# Designing a minibinder against a DUF222 domain protein

A lone tryptophan sits among the charged and greasy side chains of a mostly helical site on the target, a DUF222 domain-containing protein from Actinomycetes. All structures and binding outcomes here come from computation, not from experiment.

Target sequence: MPTATPLDAPVPTDDEQLRDELLDMLAADQLERTGGGLPPGTKLPPARDYDRAQRLRRIVEVRGWPTHDQVGKQGGTAAWLVAQHADFDVAFQQWALAQMTVALRAGQADRTEVAYLADRVAVNTGVPQVYGSQVRCRDGEPRPATPLKRPDDVDSLRHRAGMDPLATYYAELALMCSDEAAAGQEAGPG

Starting binder, 94 residues: MSREELREKVEKLMKKAYEEFLEELRFIKKRGERRGEDPEVVKKLAFVIFFFMLFKGLKNGIDPDIVKELKRRFMKEHKEEFEEFIEELEEELK

Computed backbone of the complex, before any changes:
Amino acid sequence: MPTATPLDAPVPTDDEQLRDELLDMLAADQLERTGGGLPPGTKLPPARDYDRAQRLRRIVEVRGWPTHDQVGKQGGTAAWLVAQHADFDVAFQQWALAQMTVALRAGQADRTEVAYLADRVAVNTGVPQVYGSQVRCRDGEPRPATPLKRPDDVDSLRHRAGMDPLATYYAELALMCSDEAAAGQEAGPG
Amino acid sequence: MSREELREKVEKLMKKAYEEFLEELRFIKKRGERRGEDPEVVKKLAFVIFFFMLFKGLKNGIDPDIVKELKRRFMKEHKEEFEEFIEELEEELK
């Protein structure tokens, strides 16, 4: 399996090497959280979300937010996922969101991932979310983790962010909320 | 939807995810060569990335019955199709 880059290693100046590191982060995150599609019963590595968040901060401080041109779409997704899962540090998530928003204006980030992170920040700061992307299972049914900021506009906002209508999304998540392990957990890409 | 129709839809979605994955696979293959990585490490990385991309694609408006069936197939019963994918991946990595 991919090995973690030490926090204090030099930040790569080569885009290809930076992409290598980000793909390792994506793989590690997925193995820790879902088993990455490996057989049931596979021993999962311990969660290292904190270490990856610290490493991403250093990367961004040295080179700016990893752009699609630099690291490909999956490298950009990896960076987003590290920020998305940094619930222990909402200030870092807010900072990453600002960086991604700038990258998005330049066509170098994914609008759906930005929307997901914006909602994650809203949930972590206890305020209404914009897109309804952060969901909690309650009584086997998906519910927004915090209320919608603009419920009458949510589907147009989701459409502009590249998302399906909210009802479609919740129908998909209902299957997950009915699973024995899904009660009270967030559903979605993270 | 009939069982055969559902199976066909799942296979179509897997094929689409694989086609979108091919560009990433080329990078992963060149990365493995450049870094001198153990072929088993390269295969595991490719598998994890492909599985991630498959689920990400499923969330973009896919019928809930297909999502449930695909989840069941991948998590509990999808071994043979993954073995075929692994064989294709091994061929691409030569």
């Amino acid at each position: 399996m991919p090995t973690a880059t030490p926090l204090d290693a030099p930040v790569p100046t080569d885009d290809e090497q930076l992409r290598d590191e980000l793909l390792d982060m994506l793989a590690a995150d997925q193995l820790e959280r879902t088993g990455g599609g490996l057989p049931p019963g596979t021993k999962l590595p311990p969660a290292r979300d904190y270490d990856r968040a610290q490493r991403l901060r250093r990367i961004v401080e040295v080179r700016g937010w990893p752009t699609h041109d630099q690291v490909g779409k999956q490298g950009g997704t990896a960076a987003w996922l590290v920020a998305q899962h940094a619930d222990f540090d909402v200030a870092f998530q807010q900072w990453a969101l600002a960086q991604m928003t700038v990258a998005l204006r330049a066509g170098q980030a994914d609008r759906t991932e930005v929307a997901y992170l914006a909602d994650r920040v809203a949930v972590n700061t206890g305020v209404p979310q914009v897109y309804g992307s952060q969901v909690r299972c309650r009584d086997g049914e998906p519910r927004p983790a915090t209320p919608l900021k603009r419920p009458d506009d949510v589907d147009s906002l989701r459409h502009r962010a590249g998302m399906d209508p909210l009802a479609t999304y919740y129908a998909e998540l209902a299957l997950m909320c009915s699973d024995e392990a899904a009660a009270g957990q967030e559903a979605g890409p993270g | 939807m009939s069982r055969e129709e559902l199976r066909e839809k799942v296979e179509k979605l897997m094929k689409k995810a694989y086609e979108e994955f091919l560009e990433e696979l080329r990078f992963i293959k060149k990365r493995g060569e450049r870094r001198g990585e153990d072929p088993e490490v390269v295969k595991k990385l490719a598998f994890v990335i492909f599985f991630f991309m498959l689920f990400k694609g499923l969330k973009n408006g896919i019928d809930p019955d297909i999502v449930k069936e695909l989840k069941r197939r991948f998590m509990k019963e999808h071994k043979e199709e993954f073995e075929e994918f692994i064989e294709e991946l091994e061929e691409e990595l030569k």

Each mutant is built on and compared with the template, the best design so far. Substitutions are always in the binder.

## Helices 2 and 3 and their connecting loop

K71L replaces a helix 3 lysine that forms a salt bridge with target Asp179. The mutant comes out far behind in the prediction. Leu71 finds no lasting partner, the binder shifts, and its Arg31 and Arg35 lose polar bonds to target Asp20. The lost charge pair may have steadied this starting pose.

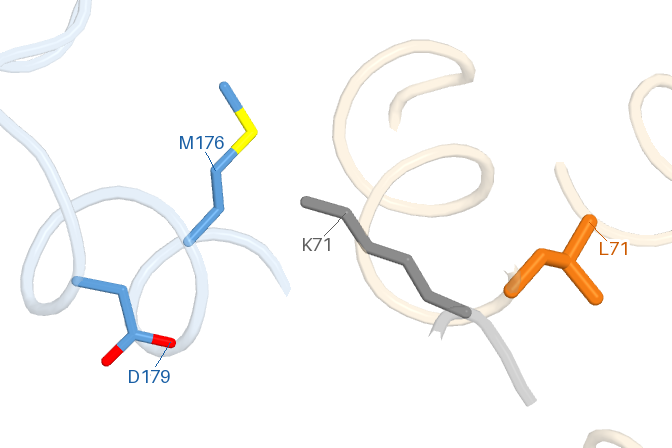
K71L near target Met176 and Asp179, with the old side chain gray, the new one orange and target residues blue. The close-ups each come from a single predicted structure, whose polar contacts are dashed; the description keeps to bonds found in a majority of the models.

I62H alters a loop isoleucine with no stable hold on the target. The prediction is about level. His62 rests against target Tyr116, but the binder moves and loses contacts with target Asp164, Ala171 and Leu175, perhaps cancelling the gain.

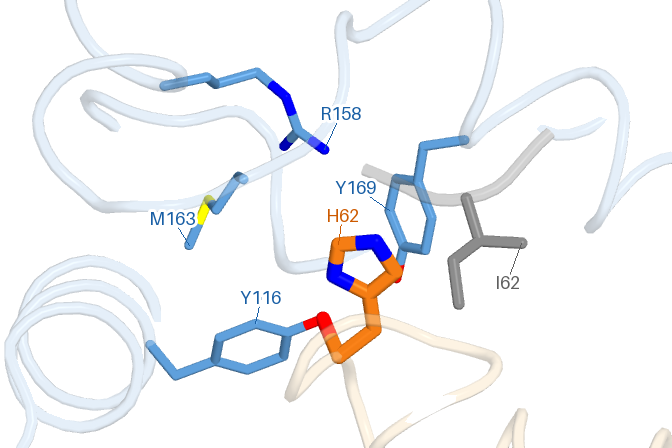
I62H near target Tyr116 and Tyr169, with the old binder overlaid on the new pose.

K44N and M75Q change a helix 2 lysine lying against target Met1 and a helix 3 methionine grazing target Pro40. By the model, this mutant is less likely to bind. Asn44 touches target Thr42 and hydrogen-bonds to the Lys43 backbone, Gln75 has no steady partner, and binder Val48 slips off target Leu31. Either substitution could be responsible.

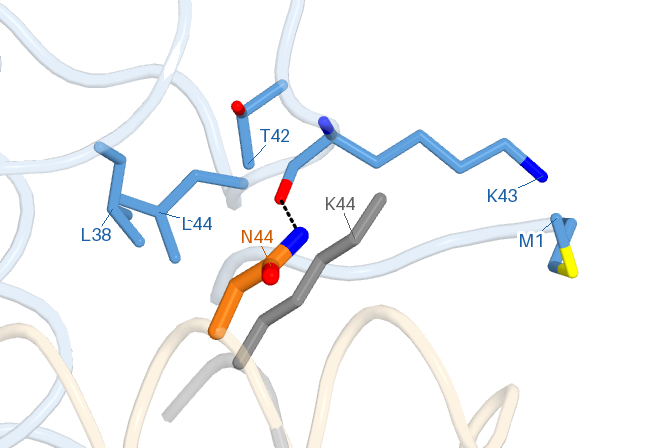
K44N near target Met1, Thr42 and Lys43.

## Helix 1 and the loop

F27Y and K59F come together. Phe27, in helix 1, lies against target Glu16, Arg19 and Leu23, while Lys59, in the loop, touches target Gly188 and Pro189. The pair comes out ahead in the prediction and becomes the template. Tyr27 keeps its ring against Arg19 and Leu23 and adds hydrogen bonds to target Asp20 and the Glu16 backbone. Phe59 only brushes target Tyr116 and Glu172, and the pose shifts. Tyrosine plausibly suits a patch that is both greasy and polar, but neither substitution is tested alone.

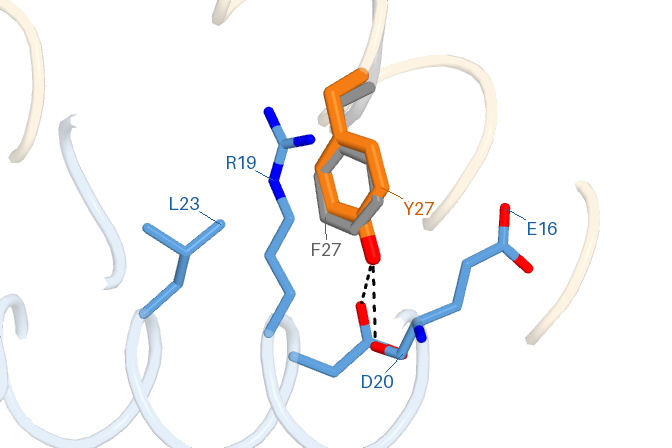
F27Y among target Glu16, Arg19, Asp20 and Leu23.

## Helix 3 and the acidic patch opposite helix 1

R73W replaces the helix 3 arginine now paired with target Asp179. The model sees little difference. Trp73 lies across target Met176 and Asp179, so this salt bridge appears dispensable.

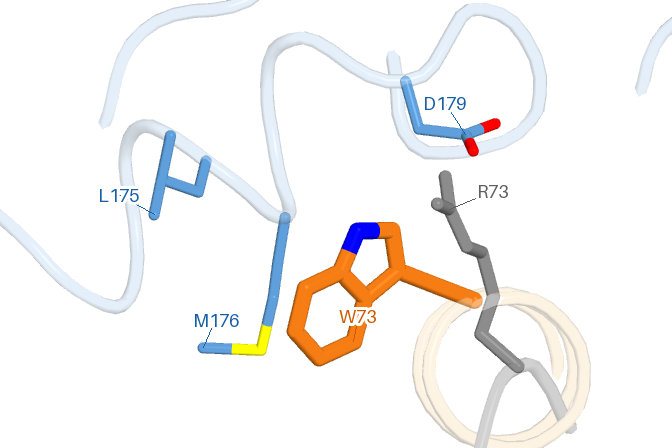
R73W beside target Met176 and Asp179.

K71Q revisits Lys71, which in this template hydrogen-bonds to target Gln30 and touches Thr34. The mutant is about as likely to bind, by the model. Gln71 just reaches Thr34. With the lysine no longer paired to Asp179, its charge seems to matter less.

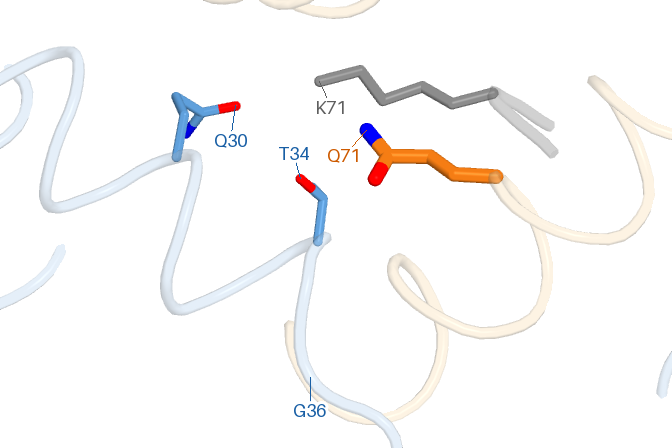
K71Q near target Gln30 and Thr34.

R73A cuts back the arginine that pairs with target Asp179. The prediction stays level. Ala73 makes no lasting contact, suggesting that neither charge nor bulk is needed here.

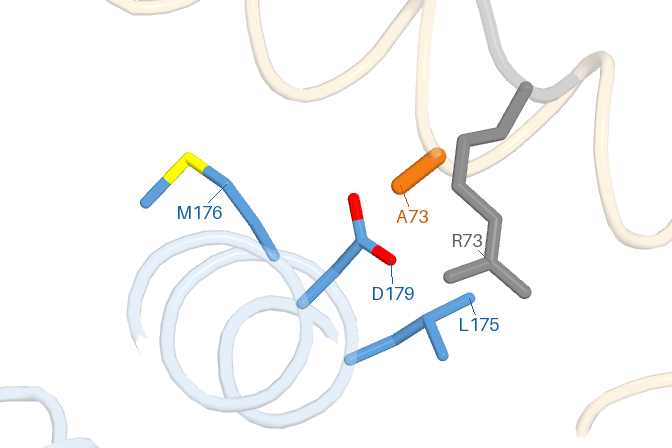
R73A near target Met176 and Asp179.

R31G is combined with F82Y. Arg31, in helix 1, bonds to the backbone of target Asp20 and pairs with Asp24; Phe82, in helix 3, skims target Gly37. The model rates this mutant far less likely to bind. Gly31 hardly reaches Asp20, Tyr82 has no steady partner, and binder Tyr27 loses its hydrogen bonds and its contact with target Leu23. Removing the arginine from an acidic patch is the likelier cause, especially as glycine also weakens helices, but F82Y may contribute.

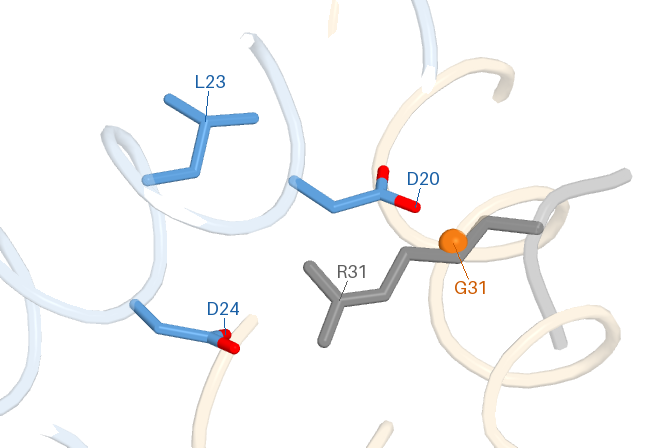
R31G opposite target Asp20, Leu23 and Asp24.

## The loop and its flanking contacts

I62V and K71T shorten Ile62, now against target Tyr169 and Leu173, and Lys71, beside target Gln30 and Thr34. The mutant draws level in the prediction. Val62 grazes target Val135 and Thr71 still meets Thr34. New binder contacts with target Leu175 may offset the looser loop.

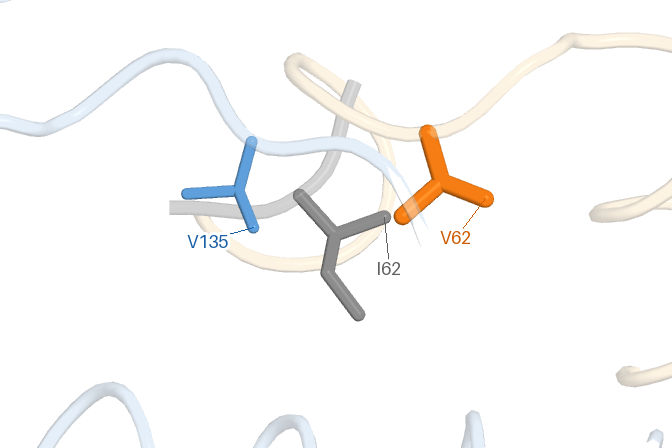
I62V near target Val135, with the old binder overlaid on the new pose.

G61A and K68R alter a loop glycine whose backbone bonds to target Tyr116 and Tyr169, and a helix 3 lysine resting on target Thr34. Predicted binding hardly moves. Ala61 retains only a light touch on Tyr169, while Arg68 bonds to the backbone of target Arg33, possibly an even trade.

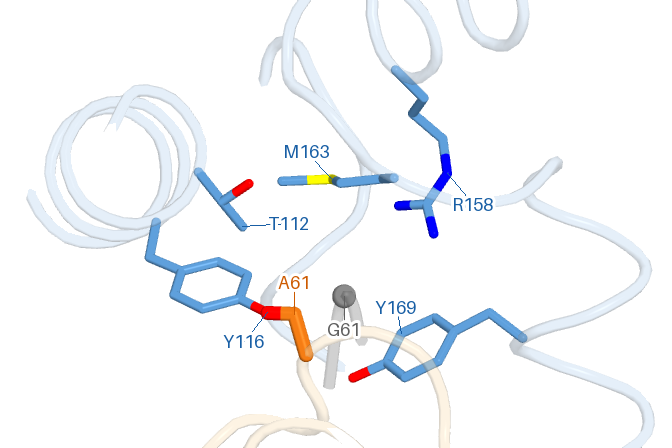
G61A near target Tyr116, Arg158 and Tyr169.

L70Y enlarges a helix 3 leucine that leans on target Met176. It comes out neither ahead nor behind in the prediction. Tyr70 meets the same methionine, which apparently accepts either an aliphatic or an aromatic partner.

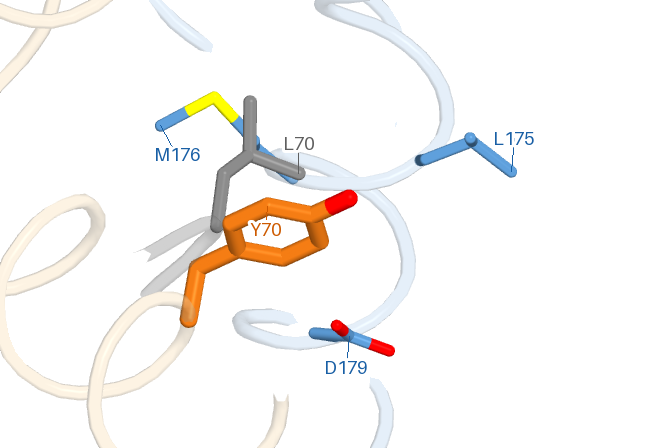
L70Y beside target Leu175 and Met176.

R35Y removes a helix 1 salt bridge to target Asp20. The model finds binding about equally likely. Tyr35 sits against Asp20 and hydrogen-bonds to it, so a neutral donor seems sufficient.

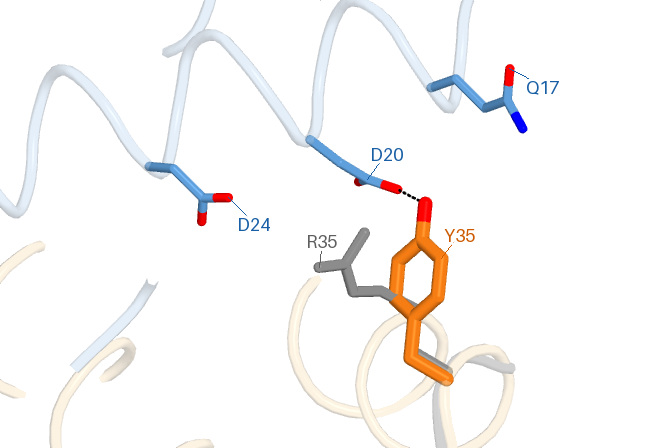
R35Y near target Gln17, Asp20 and Asp24.

N60L and D63N both fall in the loop. Asn60 bonds to the backbone of target Gly162 and touches Met163; Asp63 pairs with target Arg120 and contacts Ser133 and Gln134. The prediction is essentially unchanged. The binder shifts, setting Leu60 against target Trp80 and Tyr116 and leaving Asn63 faintly touching target Glu186. Hydrophobic contact may make up for the lost polar bonds.

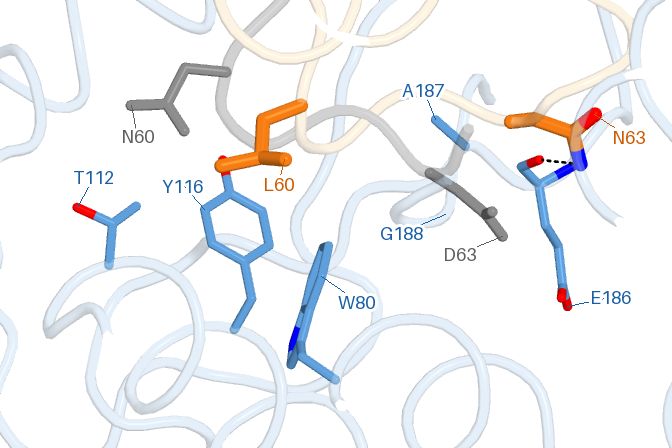
N60L and D63N with target Trp80, Tyr116 and Glu186, the old binder overlaid on the new pose.

D63M, alone, removes the same salt bridge to target Arg120. Again the mutant keeps pace in the prediction. In a shifted pose, Met63 meets target Val123 and forms a backbone hydrogen bond with Val135. The loop seems able to settle in several comparable ways.

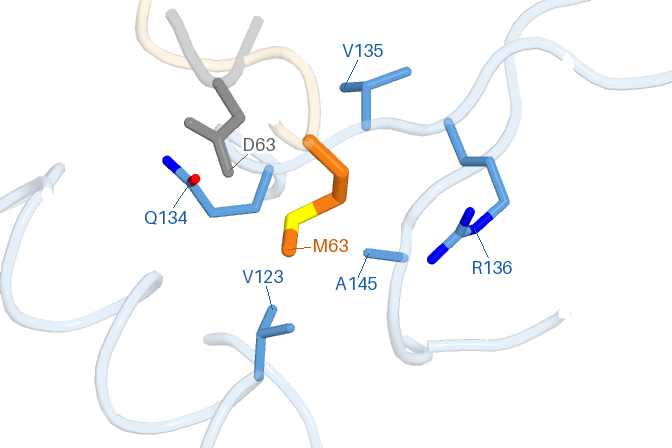
D63M near target Val123 and Val135, with the old binder overlaid on the new pose.

## Helix 2, the loop and the start of helix 3

V48T and G61S add hydroxyls. Val48, in helix 2, sits against target Ala27, Leu31 and Gly36, and the Gly61 backbone bonds to target Tyr116 and Tyr169. By the model, binding is about as likely as before. The pose shifts: Thr48 meets target Gln30 and bonds to the Gly37 backbone, while Ser61 skims target Arg120, Gln134 and Val135. The new contacts may balance those lost.

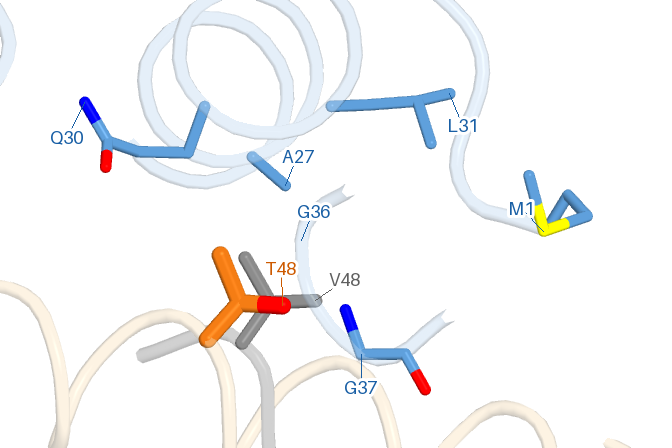
V48T among target Ala27, Gln30, Leu31 and Gly37.

K68D reverses the charge of the lysine resting on target Thr34. This mutant comes out ahead in the prediction and becomes the template. Asp68 only grazes target Arg33, but binder Phe52 gains contact with target Trp80, and binder Phe59 with target Tyr169. A close like-charge approach between binder Asp65 and target Asp87 also disappears. An acid may suit the neighbourhood of Arg33 better than lysine or arginine, though its own slight contact explains little.

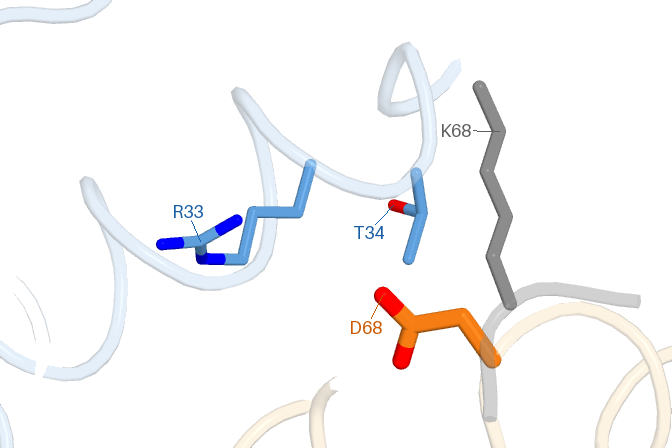
K68D near target Arg33 and Thr34.

V48T and G61S are next applied to this template, where Val48 touches target Ala27, Gln30 and Leu31, and the Gly61 backbone bonds to target Tyr116 and Arg158. This time the pair falls behind in the prediction. Thr48 again bonds to the target Gly37 backbone but lacks the Leu31 contact, Ser61 loses the glycine's bonds, and binder Phe52 leaves target Trp80. This template's fit may be less forgiving, though the two substitutions cannot be separated.

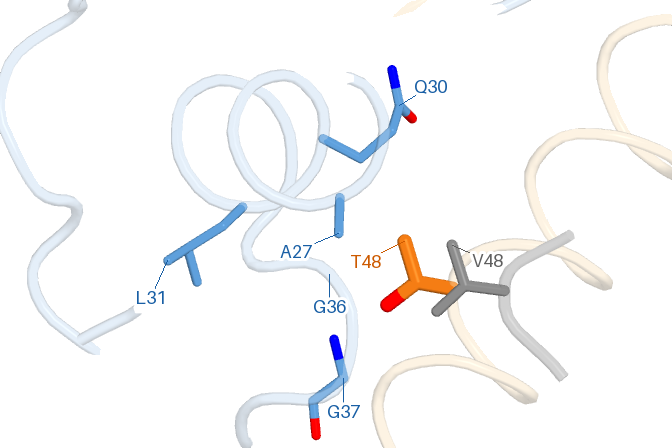
V48T near target Ala27, Leu31, Gly36 and Gly37.

## What the target wants

The best design carries F27Y, K59F and K68D. It comes out far ahead of the start in the prediction, with a confidently modelled interface.

Final sequence: MSREELREKVEKLMKKAYEEFLEELRYIKKRGERRGEDPEVVKKLAFVIFFFMLFKGLFNGIDPDIVDELKRRFMKEHKEEFEEFIEELEEELK

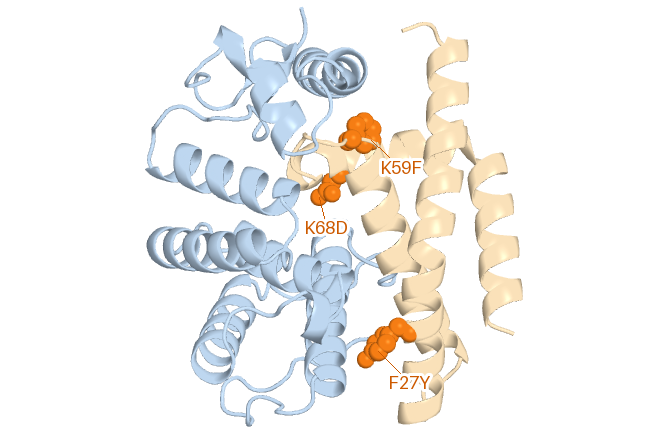
The final complex, with the target pale blue, the binder pale orange and side chains that differ from the start as orange spheres.

On helix 1, the predictions favor hydrogen-bond donors and positive charge facing target Glu16, Asp20 and Asp24: tyrosine at binder position 27 and arginine at 31, supported by the untested Arg34. Position 35 accepts arginine or tyrosine.

On helix 2, the favored design sets hydrophobic Val48 against target Ala27 and Leu31, and the untested Phe52 against target Leu26, Trp80 and Leu81. In the loop, Phe59 meets target Tyr169, and Gly61 offers its backbone to target Tyr116 and Arg158. On helix 3, aspartate is preferred to lysine at 68, near target Arg33. Binder positions 60, 62, 63, 70, 71 and 73 tolerate change in the template carrying F27Y and K59F, before K68D is added.

The predictions argue against R31G with F82Y, K44N with M75Q, V48T with G61S once Asp68 is present, and leucine at 71 in the starting design. A substitution tolerated in one template needs checking again in the next.